# A helical minibinder against an Hpt domain from Rhodobacterales

## The covered surface

The binder covers a helical face of the Hpt domain protein from Rhodobacterales. Hpt domains relay phosphate groups in bacterial signaling. This face is rich in acid: Asp18, Glu21, Glu24, Glu28 and Glu29 line one part, and Glu47, Glu48 and Glu73 another. Between them lie apolar or small residues, including Ile14, Ile22, Val25, Phe26, Gly55 and Cys56.

Target sequence: MIDWARVRELQDEIGADDFGEIVEVFMEEVEAAIGALPDADKGSELEELMHLIKGCAWNLGFRELGKLCAAGEAAAEAGNGGSVDIDAVMQAFEAAQKVFTEGLQEQRVA

The starting design is a 72-residue minibinder.

Starting sequence: SREEIRAIARKYIPLARELLEMAEADPKYAEAYPEGREILRLVVRLLSNTRRPPEYIEQLERMEERVIAKYA

Structure prediction before any mutation:
């Protein structure tokens, strides 16, 4: 589920002309951070990556991804980073990205 | 100061757009494209990673200085 109110808020803050470019950069940052997850230590590196993905997810309205990464950040901070399901994070991102792309065409948020 | 961070991030979006437009308009300025994209990457990080704002602000300031010196 995508928080389309948040997406419109972001578009209004950035401006319609720059929105597409900024969204693309958000997606690239999430992809890079997810790609770094397998090699990250399960402490501070994992915590930092979860924090970054969470921030990007909240900005894009990716609510499920944001919740997973908030939980992952808290788990890493608490010394329980081994419990973080990296595959679930990746799957949530891919699902949200698909819905987001389709929704932009229908919601005229481009 | 989340509002301050957002204001700083928004300050740099027009600069990035200028660079992207320069590169698009004239092949002589092709290098402005990756510079504009890097500024946008730093903006996204500033908006997303609440633990490192001074680090990203400093990097944005350095990019601004380099771009001004290069294209002014």

Its first two helices and the loop after them make the contacts. The binder's Ile13, Leu40 and Val44 pack on the apolar strip, while its Arg17, Arg37, Arg45, Arg51 and Arg52 form salt bridges with target acids. The binder's Ser48 sits against the target's Gly55 and Cys56. All structures and binding effects described here are computed from models, and none has been tested in the laboratory.

## 1. T50D and R52K

The design with changes T50D and R52K is predicted to bind about as tightly as the starting design, which remains the working design. Both residues lie in the loop after helix 2. The binder's Thr50 bonds to the target's His51 through backbone and side chain; Asp50 keeps only the side-chain hydrogen bond. Lys52 loses the salt bridge of Arg52 with the target's Glu48. New contacts from the binder's Arg10 and Arg51, to the target's Glu13 and Glu77, may offset these losses.

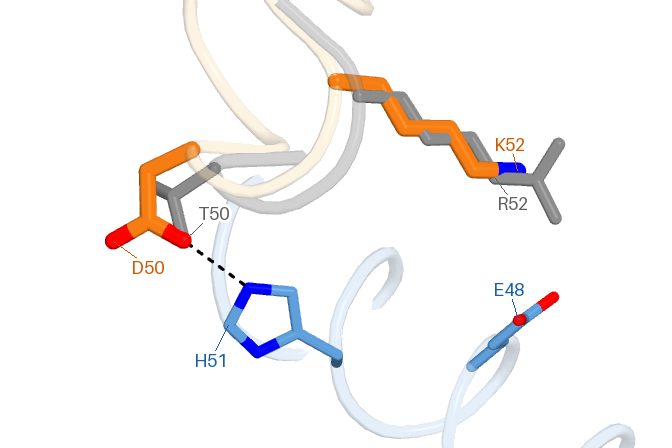
Close-up of T50D and R52K near the target's Glu48 and His51, with the old side chains gray, the new ones orange and the target's residues blue. These views use one predicted model apiece and draw its polar contacts as dashes; some don't hold up in repeat predictions, and the text doesn't count them.

## 2. I13V, R17Q, V44T and L47V

Combining I13V, R17Q, V44T and L47V gives a design that far underperforms the working design in silico, so none is kept. In the working design, Ile13 and Val44 pack on the target's apolar strip, Arg17 pairs with the target's Asp18, and the backbone of Leu47 bonds to the target's Asn59. The model finds no dependable placement for the changed side chains, so their new contacts cannot be read. Losing apolar bulk and a positive charge together is a likely cause, but the four shares cannot be separated.

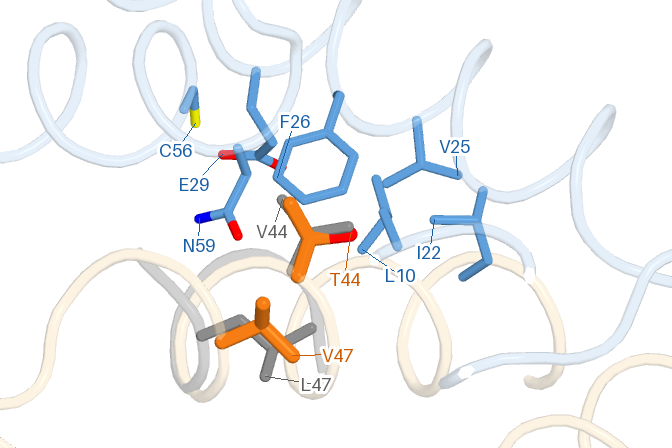
Close-up of V44T and L47V with the target's Leu10, Ile22, Val25, Phe26, Glu29, Cys56 and Asn59.

## 3. P34V, T50D, R52K and P53V

This design joins P34V and P53V to the loop changes T50D and R52K. It is expected to be a stronger binder than the working design, by a plain margin, and all four changes are carried forward. Asp50 again bonds to the target's His51, and Lys52 only grazes the target's Glu48. Since that loop pair alone makes no predicted difference, the gain appears to come with the two valines. Neither touches the target, so the contacts do not explain it.

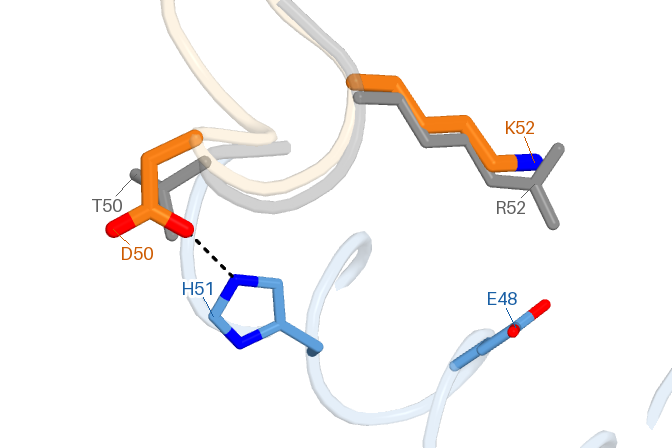
Close-up of T50D and R52K with the target's Glu48 and His51.

## 4. I13S and S48L

With I13S and S48L, the design is predicted to bind far more weakly, and the working design stands. Leu48 keeps the contacts of Ser48 with the target's Gly55 and Cys56 and adds Phe26 and Leu52. Ser13, however, has only slight contact with the target's Ile14, Asp18 and Ile22, where Ile13 packs firmly. A small polar side chain probably fills this apolar site poorly, though the trial cannot clear Leu48 of blame.

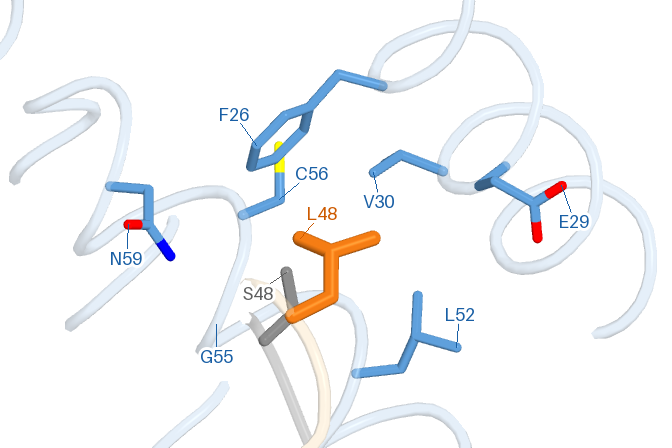
Close-up of S48L with the target's Phe26, Glu29, Val30, Leu52, Gly55, Cys56 and Asn59.

## 5. R10N, R17A, L20F and R41N

Here R10N, R17A, L20F and R41N are made together, and the design is expected to be a far weaker binder. The working design is unchanged. Ala17 and Asn41 give up the salt bridges that the binder's Arg17 and Arg41 make with the target's Asp18 and Glu29. Phe20 also sits more loosely against the target's Glu21 than Leu20 does. The loss of positive charge beside an acidic surface is the likeliest reason, without singling out one position.

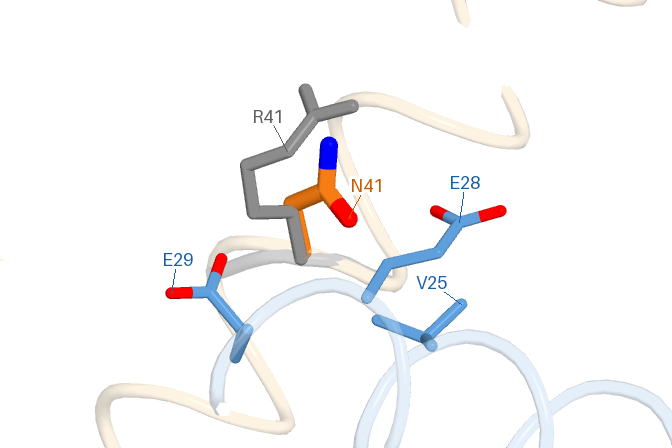
Close-up of R41N with the target's Val25, Glu28 and Glu29.

## 6. R6K, R37P, R51H and K52N

The design carrying R6K, R37P, R51H and K52N underperforms by a wide margin in silico, and the working design stays in place. Lys6 still packs on the target's Glu13. Pro37 loses the salt bridges of Arg37 with the target's Glu21, Glu24 and Glu28. His51 gains a hydrogen bond to the target's Glu48 but loses the bridges of Arg51 to Glu47 and Glu73. Proline also tends to disrupt helices, which may add to the lost charge pairing.

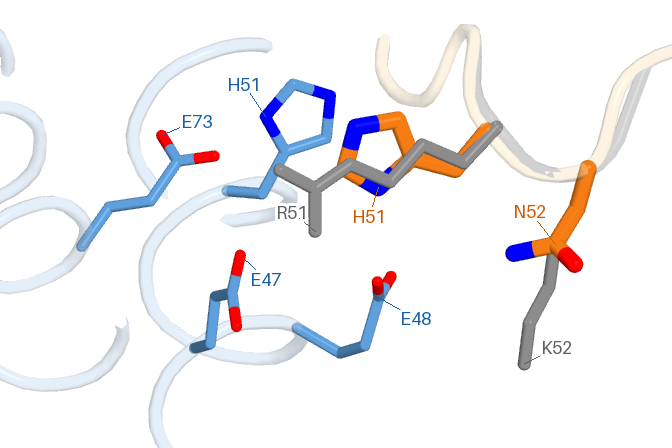
Close-up of R51H and K52N with the target's Glu47, Glu48, His51 and Glu73.

## 7. S48R and R51Y

Changes S48R and R51Y yield a design predicted to bind far more weakly than the working design, which is retained. Arg48 forms a salt bridge with the target's Glu29 and packs on Leu52 and Gly55, but loses Cys56. Tyr51 still packs on the target's His51 without the bridges of Arg51 to Glu47 and Glu73. The binder's Leu20 and Leu40 also lose packing on the target's Glu21. A bulky residue at 48 may unsettle the neighboring fit.

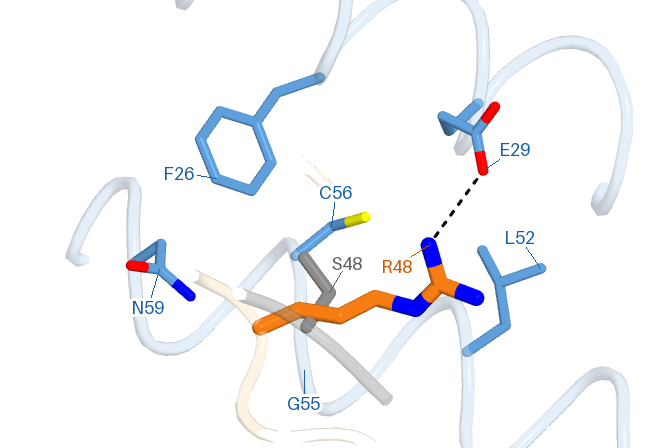
Close-up of S48R with the target's Phe26, Glu29, Leu52, Gly55, Cys56 and Asn59.

## 8. R10E and R17N

R10E and R17N together make a weaker expected binder, by a plain margin, and neither is adopted. Residue 10 has only slight contact with the target's Glu13 before and after the change. At 17, Asn replaces the salt bridge to the target's Asp18 with a hydrogen bond. The swap of positive for negative or neutral side chains probably suits this acidic surface less well.

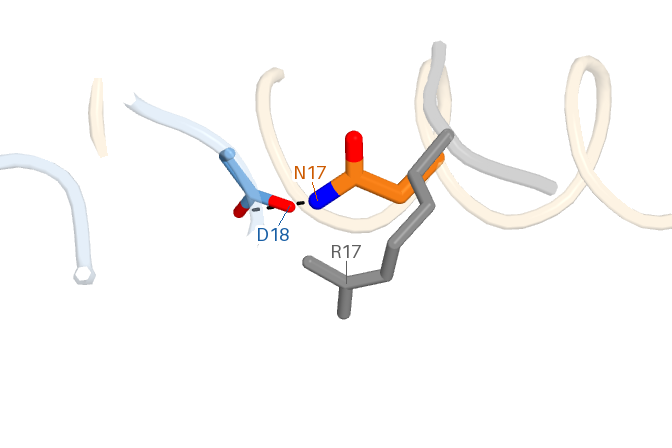
Close-up of R17N with the target's Asp18.

## 9. R6K and R45N

With R6K and R45N, the design performs about level with the working design in silico, and the latter is kept. Lys6 packs on the target's Glu13 much as Arg6 does. Asn45 exchanges the salt bridge of Arg45 with the target's Glu29 for a hydrogen bond, while the binder's Arg41 loses its own bridge to Glu29. The remaining polar contact may be enough to limit the cost.

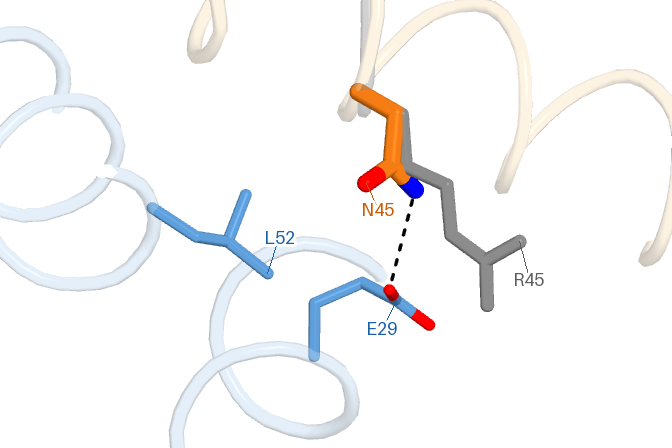
Close-up of R45N with the target's Glu29 and Leu52.

## 10. L47S and S48A

The design with L47S and S48A is predicted to bind about as tightly as the working design, which does not change. Ser47 loses packing on the target's Phe26, but its backbone still bonds to the target's Asn59. Ala48 keeps the contacts with the target's Gly55 and Cys56. Alanine is close to serine in size, which may explain why it is tolerated here.

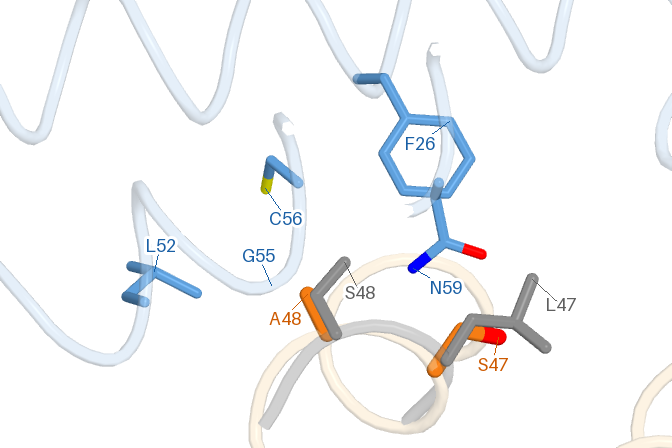
Close-up of L47S and S48A with the target's Phe26, Leu52, Gly55, Cys56 and Asn59.

## 11. R17H and R51T

Introducing R17H and R51T gives a design that plainly underperforms in silico, and the working design continues unchanged. His17 has only slight contact with the target's Asp18, in place of a salt bridge. Thr51 still packs on the target's His51 but cannot pair with the acids Glu47 and Glu73 as Arg51 does. Losing charge pairing at both sites is a sufficient, though unproven, explanation.

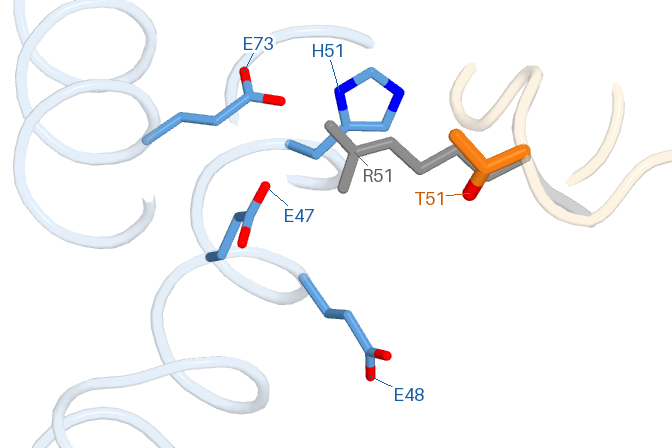
Close-up of R51T with the target's Glu47, Glu48, His51 and Glu73.

## 12. R41K, R45K, S48P and R51H

R41K, R45K, S48P and R51H combine in a design expected to bind far more weakly, so the working design holds. Its Arg41 and Arg45 both pair with the target's Glu29, Ser48 packs on Gly55 and Cys56, and Arg51 bridges Glu47 and Glu73. The changed binder has no reliably modeled placement, leaving its new contacts unknown. Proline within helix 2 is a plausible source of trouble, since it tends to break helices.

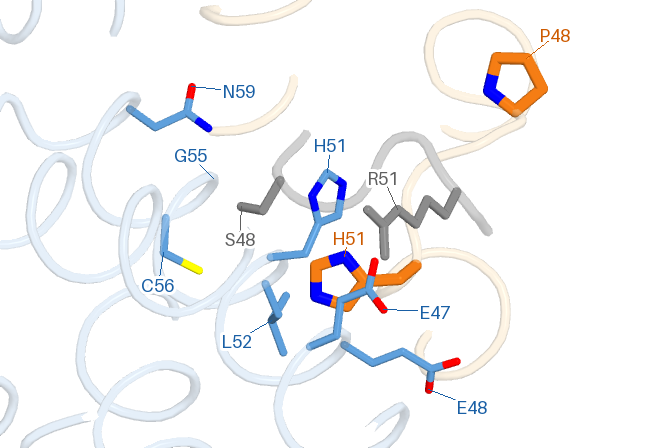
Close-up of S48P and R51H, laid onto the earlier design's pose, with the target's Glu47, Glu48, His51, Leu52, Gly55, Cys56 and Asn59.

## 13. R10G, S48Y, N49Y and R51H

The design with R10G, S48Y, N49Y and R51H falls far below the working design in predicted binding and is set aside. Tyr48 reaches the target's Leu10, Phe26, Cys56 and Asn59 but no longer packs on Gly55. Tyr49 packs on the target's Leu52 and bonds to Glu48. Meanwhile His51 lacks the salt bridges of Arg51, and the binder's Val44 and Arg45 lose packing on the target's Glu29. The large new rings may displace helix 2 from its earlier fit.

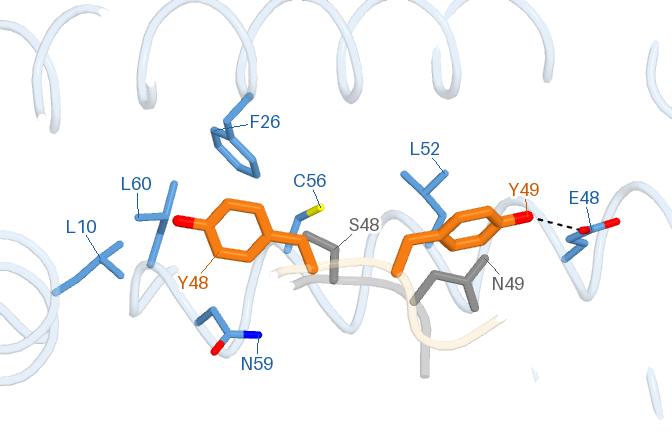
Close-up of S48Y and N49Y with the target's Leu10, Phe26, Glu48, Leu52, Cys56, Asn59 and Leu60.

## 14. R17H and R51Q

R17H returns, now with R51Q, and the design is predicted to bind more weakly by a plain margin. The working design remains. His17 again only brushes the target's Asp18. Gln51 packs on the target's His51 but forms no salt bridge with Glu47 or Glu73. Gln is polar yet uncharged, so lost charge pairing remains a reasonable inference.

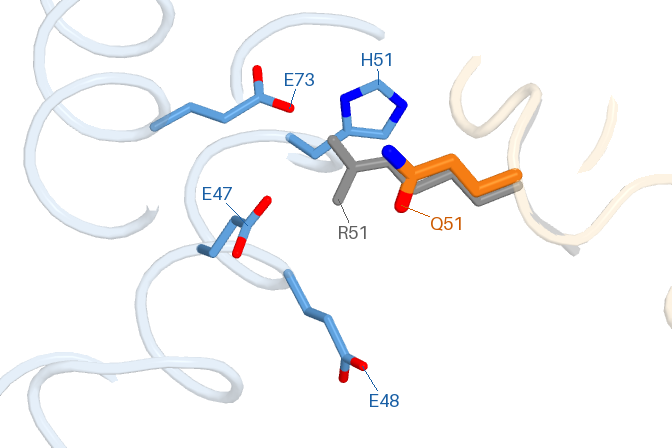
Close-up of R51Q with the target's Glu47, Glu48, His51 and Glu73.

## 15. S48E and R51E

Two acids enter with S48E and R51E, and the design is expected to be a far weaker binder; the working design is kept. Glu48 packs on the target's Phe26, Gly55 and Cys56 but lies near Glu29, which has the same charge. Glu51 loses every steady contact of Arg51. Repulsion between negative charges is the probable cause.

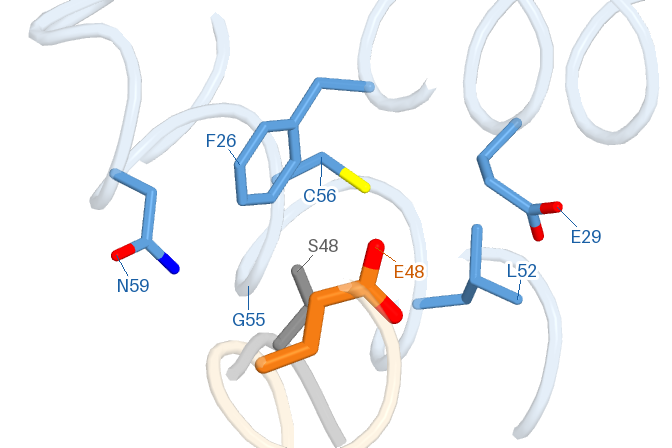
Close-up of S48E with the target's Phe26, Glu29, Leu52, Gly55, Cys56 and Asn59.

## 16. R6V and A72N

Changes R6V and A72N produce a design that outperforms the working design by a large margin in silico, and both are carried forward. Val6 still packs on the target's Glu13. The binder's Arg2 now pairs with Glu13 and packs on the target's Trp58, despite lying near the like-charged Arg6 of the target. Asn72 touches nothing on the target. A smaller, uncharged residue at 6 may leave Glu13 freer for Arg2, but the two changes are not tested apart.

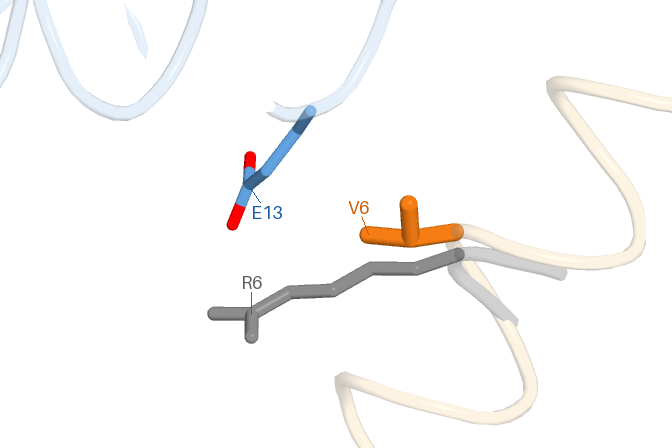
Close-up of R6V with the target's Glu13.

## 17. R10E, L47R, S48G and D50N

This design, with R10E, L47R, S48G and D50N, is predicted to bind far more weakly than the new working design, which stays. Arg47 gains a salt bridge with the target's Glu13 and a hydrogen bond to Asn59, but comes near the target's Arg6. Gly48 only skims the target's Gly55 and Cys56, and Glu10 loses the hydrogen bond of Arg10 to the backbone of Glu13. The binder's Arg2 also leaves the target's Trp58. Crowding of positive charge near Arg6 may contribute.

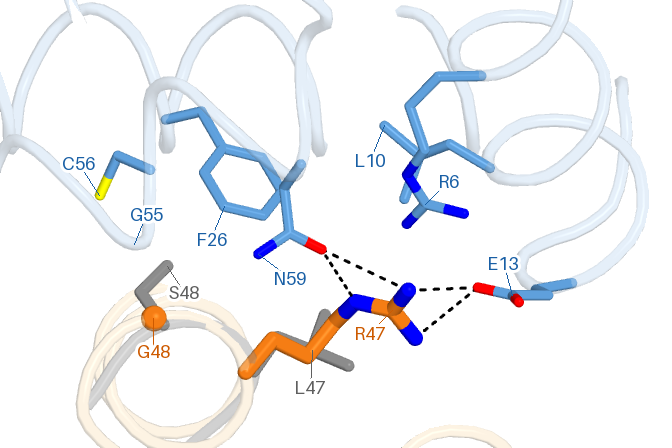
Close-up of L47R and S48G with the target's Arg6, Leu10, Glu13, Phe26, Gly55, Cys56 and Asn59.

## 18. L40R, V44P, R45Q and D50E

L40R, V44P, R45Q and D50E together give a far weaker expected binder, and none is kept. Arg40 forms salt bridges with the target's Glu21, Glu24 and Glu28 but gives up packing on Ile22. Pro44 retains the contacts of Val44 with the target's Val25, Phe26 and Glu29. Gln45 and Glu50 keep hydrogen bonds to the target's Glu29 and His51. Proline's poor fit within a helix is one plausible reason, as added charge pairing does not rescue the design.

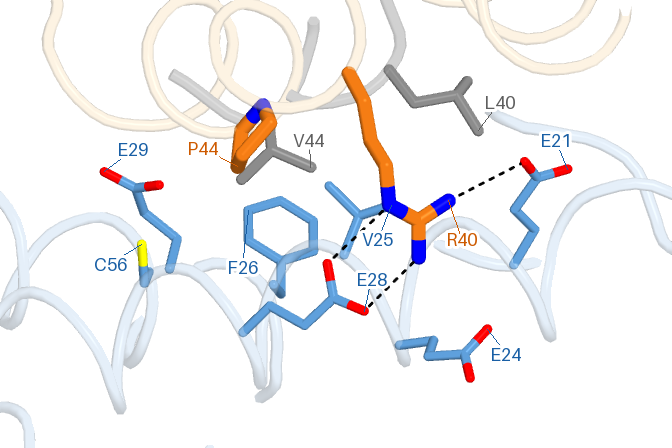
Close-up of L40R and V44P with the target's Glu21, Glu24, Val25, Phe26, Glu28, Glu29 and Cys56.

The best design overall is the one that adds R6V and A72N to P34V, T50D, R52K and P53V. It is predicted to bind far more tightly than the starting design.

Final sequence: SREEIVAIARKYIPLARELLEMAEADPKYAEAYVEGREILRLVVRLLSNDRKVPEYIEQLERMEERVIAKYN

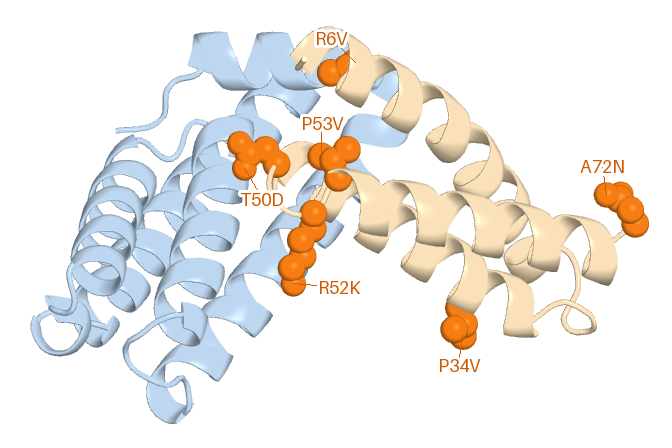
The whole final complex, with the target pale blue, the binder pale orange and the side chains that differ from the start shown as orange spheres.

## What this target wants from a binder

The predictions favor positive side chains facing the target's acids. Arg17 opposite Asp18 and Arg51 opposite Glu47 and Glu73 are the clearest cases: every design that replaces either is predicted to be weaker, though always alongside other changes. Arg37 and Arg41 fit the same pattern on thinner evidence. Arg45 appears more forgiving, since Asn is tolerated there in one pairing.

Between the charges, the binder needs apolar side chains: Ile13, Leu40 and Val44 suit the strip around the target's Ile14, Ile22 and Val25. At 48, a small side chain is favored against Gly55 and Cys56. Ser and Ala serve, while larger residues, Pro and Gly all appear in much weaker designs. At 47, Ser is tolerated with S48A, consistent with a role for the backbone bond to Asn59.

Near the target's Glu13, Val6 with Arg2 accompanies the largest predicted gain, although A72N shares the credit. The gain that comes with P34V and P53V shows that residues away from the interface can matter too, for reasons the contacts do not reveal. What to avoid is acid facing this acidic surface, proline within helix 2, and bulk at 48, even when the new side chain finds contacts of its own.